# Side-chain substitutions in a nanobody against the Pathogenicity locus protein

This site on the Pathogenicity locus protein poses a problem of mixed chemistry. Aromatic and aliphatic side chains on its helices lie among charged residues, so a binder must cover nonpolar surface while accommodating the charges around it. Every binding effect below is a prediction drawn from structures that are themselves computed, not measured.

Target sequence: MRIPGVGKSIAHDLMNIGYHSVDDLKGEDPEEMYSKLCVFQGGHVDRCVLYVFRCAVYFSENEVHDPELLKWWNWKD

Starting nanobody (VHH): QLQLVESGGGLVQAGGSMRLSCAASRNVPFPYEGWHRQAPGKQRELVAKIVGGLIDYADSVKGRFTISRDNTKNTVYLQMNSLKVEDTAVYYCAAIDLRTARRYWGQGTQVTVSS

Co-folded model of the target and the binder:
């Protein structure tokens, strides 16, 4: 639960689609992760979850972070 | 792949001004845009950034350099005033692609400040 915006629900979502640690997110494609979750749940997933996935991938690939980029809402289109 | 192309570099006398441009190949939002520089034999350093709509500068350039963005042209600018010999470096722009969360770099543009 160290990833910004990732509470218990989203942590379970990540585990369900194959991501069990922060290191598992390195190099992953947030759009693909979101699509996998939609398939797993059998339908629509709130688009804010995509923004959280974008933030999470950024978090996983950097040891030093810009504080503004740890705010998942800065990753919305 | 996102491509970033810097332009505007060259030779300028100390005390002069120069404007760098960084054009992006796609019209997408960037949660991060910035300028970095690397002098010969030195580590690359941050010069200026726009992140989440907030602007920040390295102390060594504060008050002399201004970063700005033109969203209609997918272009970020670095206005450099009161240039010093110490500002001589290759200048790189960087951006983070919103969709991939990956950072991309331009190829760099040389800025040379002569005394």
């Amino acid at each position: 639960m160290r990833i910004p915006g990732v509470g218990k629900s989203i942590a379970h979502d990540l585990m369900n689609i194959g991501y069990h640690s922060v290191d598992d997110l390195k190099g992953e494609d947030p759009e693909e992760m979101y699509s996998k979750l939609c398939v797993f749940q059998g339908g629509h997933v709130d688009r804010c979850v995509l923004y959280v996935f974008r933030c999470a991938v950024y978090f996983s690939e950097n040891e030093v972070h810009d504080p503004e980029l740890l705010k998942w809402w800065n990753w919305k289109d | 792949q996102l491509q970033l192309v810097e332009s505007g570099g060259g030779l300028v006398q100390a005390g002069g001004s120069m404007r760098l441009s960084c054009a992006a190949s796609r019209n997408v939002p960037f949660p991060y845009e910035g300028w970095h520089r690397q002098a010969p034999g030195k580590q690359r350093e941050l010069v200026a950034k726009i992140v989440g709509g907030l602007i920040d500068y390295a102390d060594s350039v504060k008050g002399r350099f201004t970063i700005s963005r033109d969203n209609t042209k997918n272009t970020v600018y670095l206005q450099m005033n009161s240039l010093k010999v110490e500002d001589t470096a290759v200048y790189y722009c960087a951006a983070i692609d919103l969709r991939t969360a990956r950072r991309y770099w331009g190829q760099g543009t040389q800025v040379t400040v002569s005394s």

Numbering is sequential along each chain. Initially, the binder's CDR1 (Pro31, Tyr32) covers target Leu69 and Trp75. In CDR2, Lys49 forms a salt bridge with target Asp66, and Val51 lies against target Asp66, Glu68 and Leu69. In CDR3, Ile96, Leu98 and Ala101 gather around target Trp75. Each step is compared with the parent sequence, the best design up to that point.

## Step 1: L98V/A101W

L98V/A101W is notable because it is predicted to impair binding severely. In the parent, Leu98 contacts target Arg54, Trp75 and Asp77, while Ala101 sits against target Val57, Tyr58 and Trp75. The variant cannot be placed reliably on the target. Crowding by tryptophan is plausible, but neither substitution is isolated.

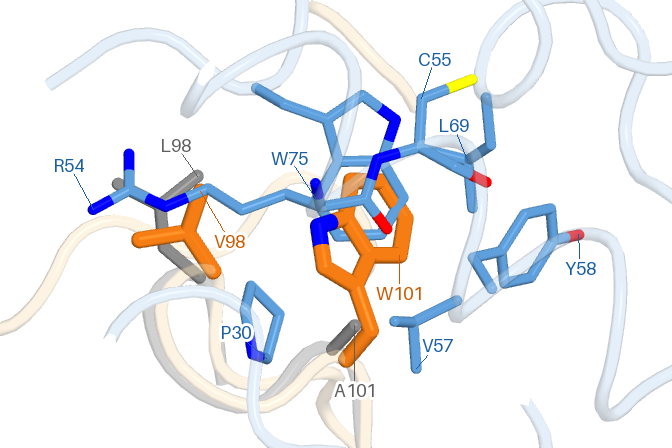
L98V/A101W laid onto the parent's pose, with old side chains gray, new ones orange and target residues blue, including Arg54, Val57, Tyr58 and Trp75. Here and below, any dashes link polar atoms that lie close in one sampled model; the discussion ignores those that don't recur across predictions.

## Step 2: L98Y

In modeled binding, the L98Y variant is greatly impaired. Binder Tyr98 still meets target Arg54 and Asp77 and adds a backbone hydrogen bond to that arginine, but it loses target Trp75. Leucine's branched side chain probably fits the indole better than a rigid phenol does.

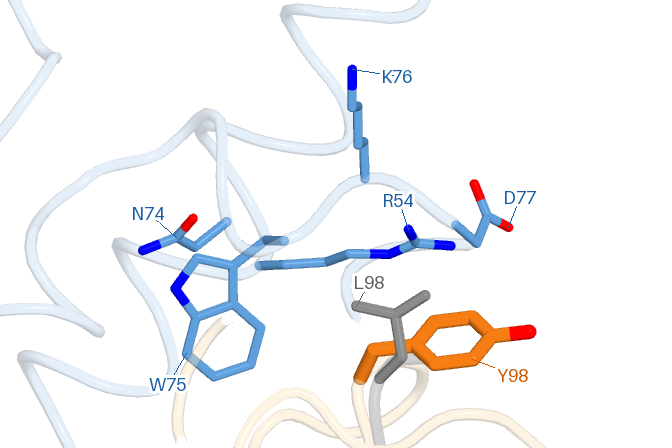
L98Y with target Arg54, Trp75 and Asp77.

## Step 3: P29K

P29K on the binder raises predicted binding relative to the parent sequence. Pro29 in CDR1 has no stable target contact, whereas lysine rests against target Asp77 and hydrogen-bonds to its backbone. The gain could reflect this contact or simply release from proline's backbone constraint. P29K is carried forward.

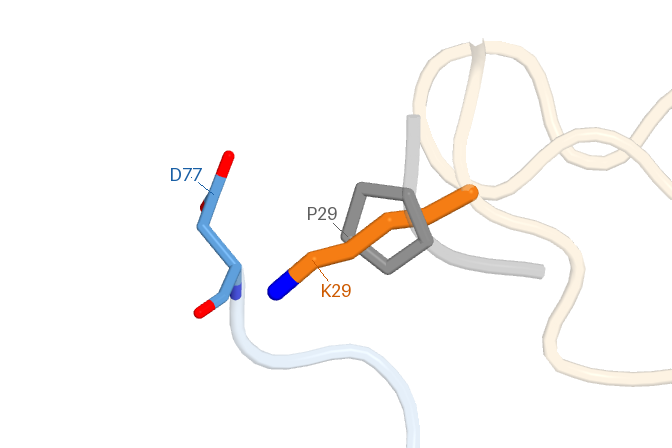
P29K with target Asp77.

## Step 4: K29H/R102Q

The binding prediction for K29H/R102Q is essentially no change. Binder His29 gives up the contact with target Asp77. In CDR3, Gln102 replaces arginine's salt bridge to target Glu61 with a hydrogen bond and loses its contacts with target Gly27. The lost interactions appear dispensable in this combination, and the parent sequence stays.

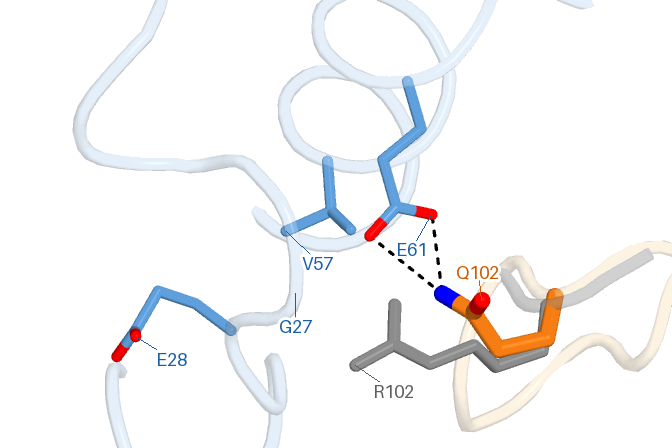
R102Q with target Gly27 and Glu61.

## Step 5: A101G

A101G is of interest because it is expected to weaken binding. Alanine's methyl group nestles against target Val57, Tyr58 and Trp75, whereas glycine only grazes target Tyr58, Asn62 and Trp75. Binder Ile96 also loses target Tyr58. The methyl seems to fill a small nonpolar recess.

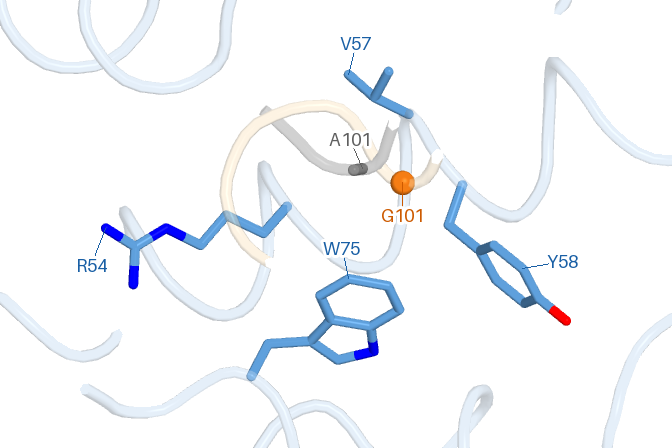
A101G with target Val57, Tyr58 and Trp75.

## Step 6: T100Y

In computed binding, the T100Y variant is impaired. Thr100 in CDR3 brushes target Pro30 and Val57, while tyrosine lies against target Asp29. Binder Arg99 gains a salt bridge to that aspartate, and binder Leu98 gains contact with target Arg54. These added contacts do not explain the loss.

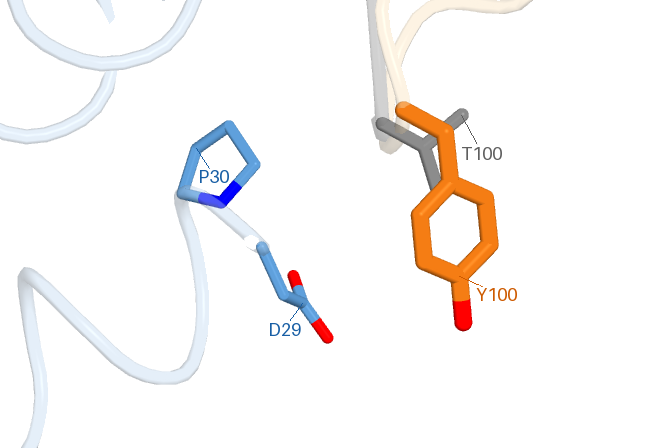
T100Y with target Asp29 and Pro30.

## Step 7: R99W

R99W on the binder lowers predicted binding relative to the parent sequence. Arg99 in CDR3 lightly touches target Pro30, Glu31 and Arg54. Tryptophan skims only target Pro30 and Arg54, although binder Leu98 gains contact with the latter. The substitution may sacrifice attraction to target Glu31 without burying the new ring.

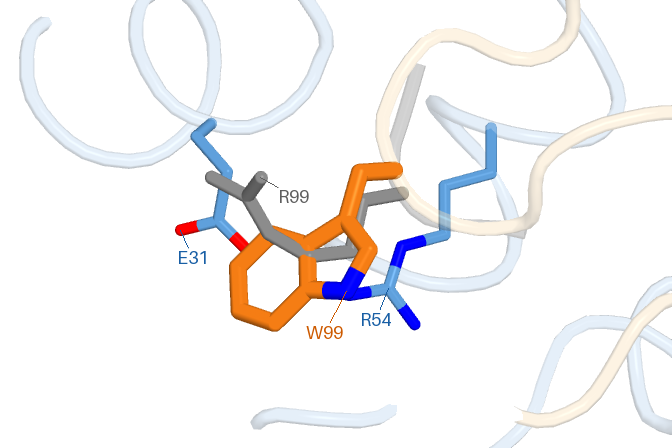
R99W with target Glu31 and Arg54.

## Step 8: K29A/R103T

The binding prediction for K29A/R103T is a gain. Binder Lys29 loses its contacts with target Asp77, and Arg103 in CDR3 loses a marginal one with target Asn62. Neither replacement engages the target steadily, so the contacts offer no explanation, and neither can be credited alone. Both enter the parent sequence.

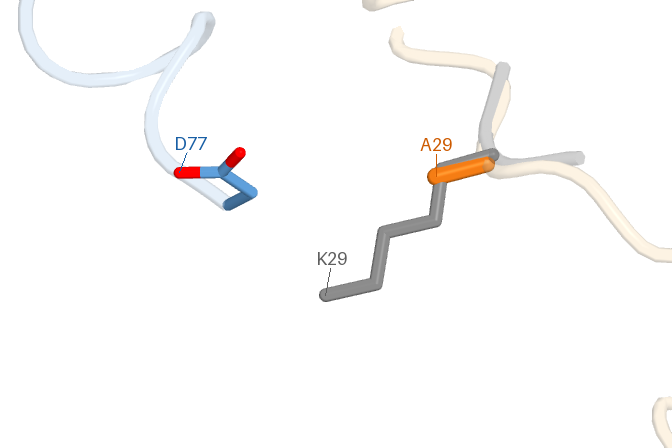
K29A with target Asp77.

## Step 9: A101L

A101L merits attention because it is predicted to weaken binding sharply. Leucine keeps target Val57 and Trp75 and reaches target Pro30 and Arg54, but loses target Tyr58. Farther away, binder Pro31 and Val51 lose target Leu69 and Asp66, respectively. The larger side chain probably overfills the recess and shifts the nanobody.

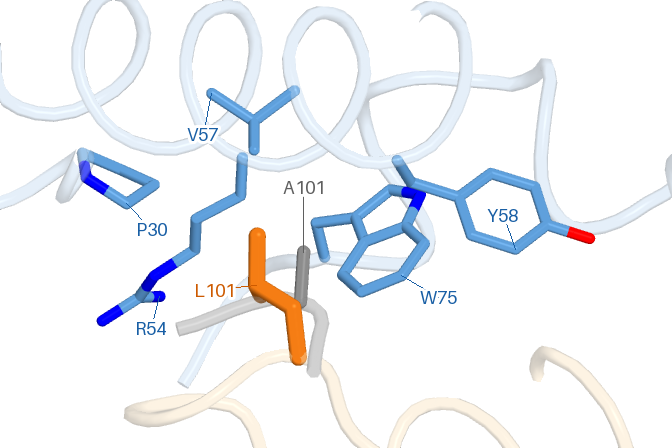
A101L with target Pro30, Arg54, Val57, Tyr58 and Trp75.

## Step 10: P31A

In modeled binding, the P31A variant is improved. Pro31 in CDR1 touches target Leu69 and Trp75, while alanine retains only the tryptophan. Reduced contact does not explain a gain, although a small nonpolar residue without proline's ring may let the loop settle more comfortably. P31A is carried forward.

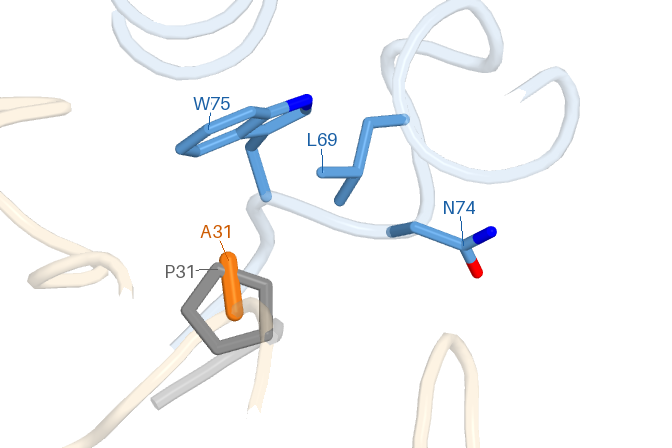
P31A with target Leu69, Asn74 and Trp75.

## Step 11: Y32T

Y32T on the binder reduces expected binding relative to the parent sequence. Both residues at this CDR1 position contact target Leu69, but with threonine, binder Val51 loses target Asp66. The broad aromatic ring may cover the leucine better and support the neighboring CDR2 contacts.

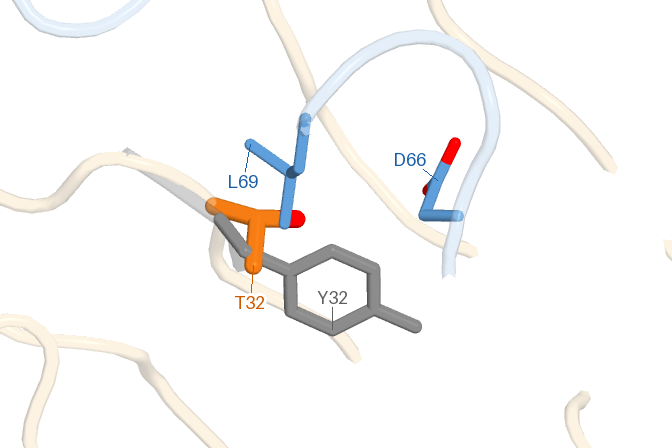
Y32T with target Asp66 and Leu69.

## Step 12: L54R/D97A

The binding prediction for L54R/D97A is little or no change. In CDR2, arginine turns leucine's glancing contact with target Glu68 into packing and a salt bridge. CDR3 position 97 remains at the fringe of target Trp75, and binder Val51 loses target Asp66. The new ion pair brings no evident net benefit, and the parent sequence stays.

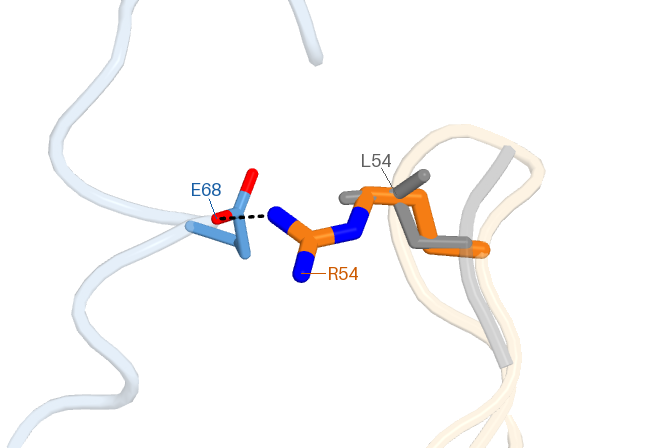
L54R with target Glu68.

## Step 13: A31Y

A31Y is informative because it is computed to impair binding greatly. Binder Tyr31 leaves target Trp75 for target Leu69 and Asn74. Binder Tyr32 and Ala101 gain target Asp66 and Arg54, respectively, but binder Val51 loses target Asp66, Glu68 and Leu69. The added bulk likely pushes CDR2 out of place.

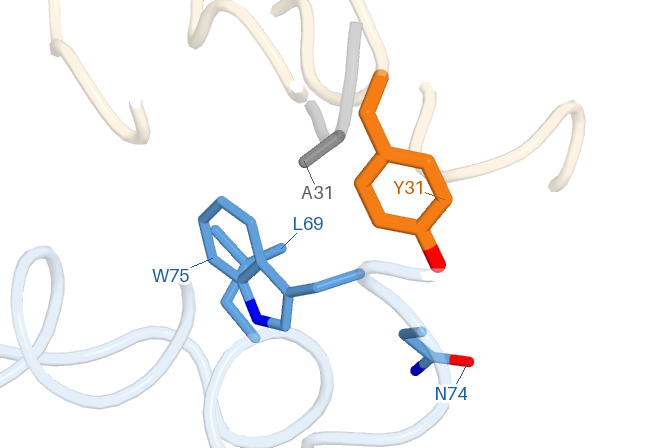
A31Y with target Leu69, Asn74 and Trp75.

## Step 14: A31P/Y32E

In predicted binding, the A31P/Y32E variant is severely impaired. Binder positions 31 and 32 keep target Trp75 and Leu69, respectively, but the new glutamate brings negative charge close to target Asp66. Repulsion may add to the cost of restoring proline, although Y32E is not examined alone.

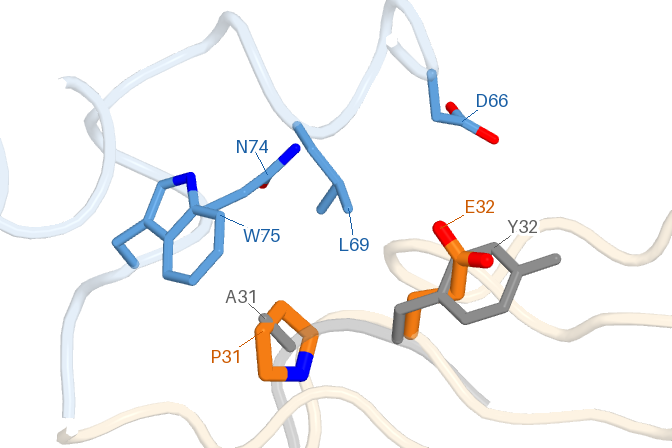
A31P/Y32E with target Asp66, Leu69 and Trp75.

## Step 15: L54R

L54R on the binder leaves modeled binding about level with the parent sequence. Here the arginine, like leucine, only grazes target Glu68. The salt bridge of step 12 does not recur, which suggests that it is not a firm anchor. The substitution is not retained.

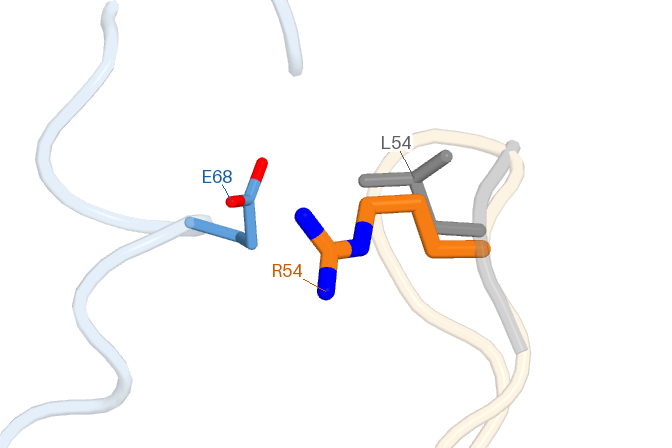
L54R alone, with target Glu68.

## Step 16: A31D

The binding prediction for A31D is a large loss. Aspartate abandons target Trp75 and finds no stable partner. Binder Tyr32 and Arg99 gain hydrogen bonds to target Asp66 and Arg54, respectively, but binder Val51 loses target Asp66, Glu68 and Leu69. A carboxylate is probably too costly to bury beside the indole.

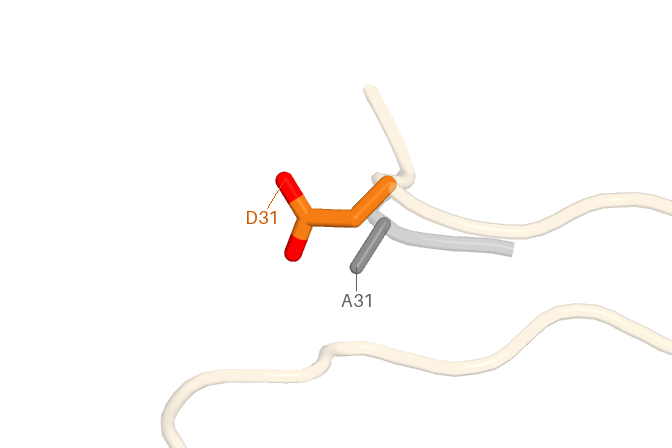
A31D, with the parent binder laid onto the new pose and no target residue near enough to draw.

## The resulting design and the target's preferences

The best design is the step 10 variant, which carries P29A/P31A/R103T relative to the start and is predicted to bind far better.

Final sequence: QLQLVESGGGLVQAGGSMRLSCAASRNVAFAYEGWHRQAPGKQRELVAKIVGGLIDYADSVKGRFTISRDNTKNTVYLQMNSLKVEDTAVYYCAAIDLRTARTYWGQGTQVTVSS

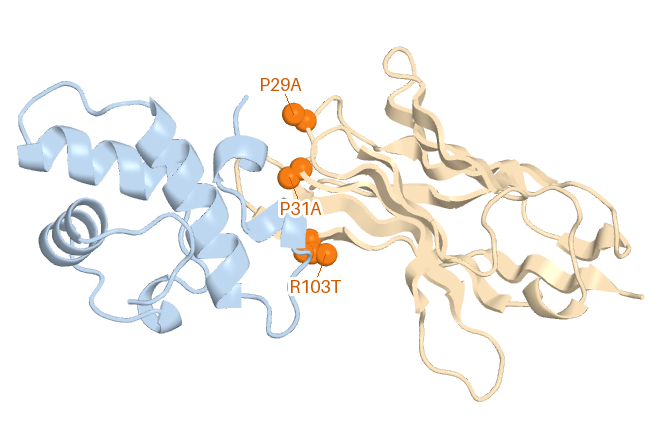
The whole final complex, with the target pale blue, the binder pale orange and side chains that differ from the start as orange spheres.

The predictions favor a closely fitted nonpolar cluster around target Trp75, formed by binder Ala31, Ile96, Leu98 and Ala101 and extending to target Val57 and Tyr58. Alanine is the preferred residue among those tried at binder positions 31 and 101, as is leucine at 98. Binder Tyr32 and Val51 cover target Leu69, while binder Lys49 and Arg102 pair with target Asp66 and Glu61, although the latter bridge appears replaceable. Binder Arg99 and Thr100 fare better than their aromatic replacements, even though that arginine ends up near target Arg54.

On the binder, the models disfavor bulk, negative charge or proline at position 31, either glycine or a large residue at 101, tyrosine at 98, and threonine or probably an acid at 32. Binder positions 29 and 103 need no steady target contact, and arginine at 54 adds no clear benefit. Overall, the predictions favor preserving the nonpolar fit over adding polar contacts at its rim.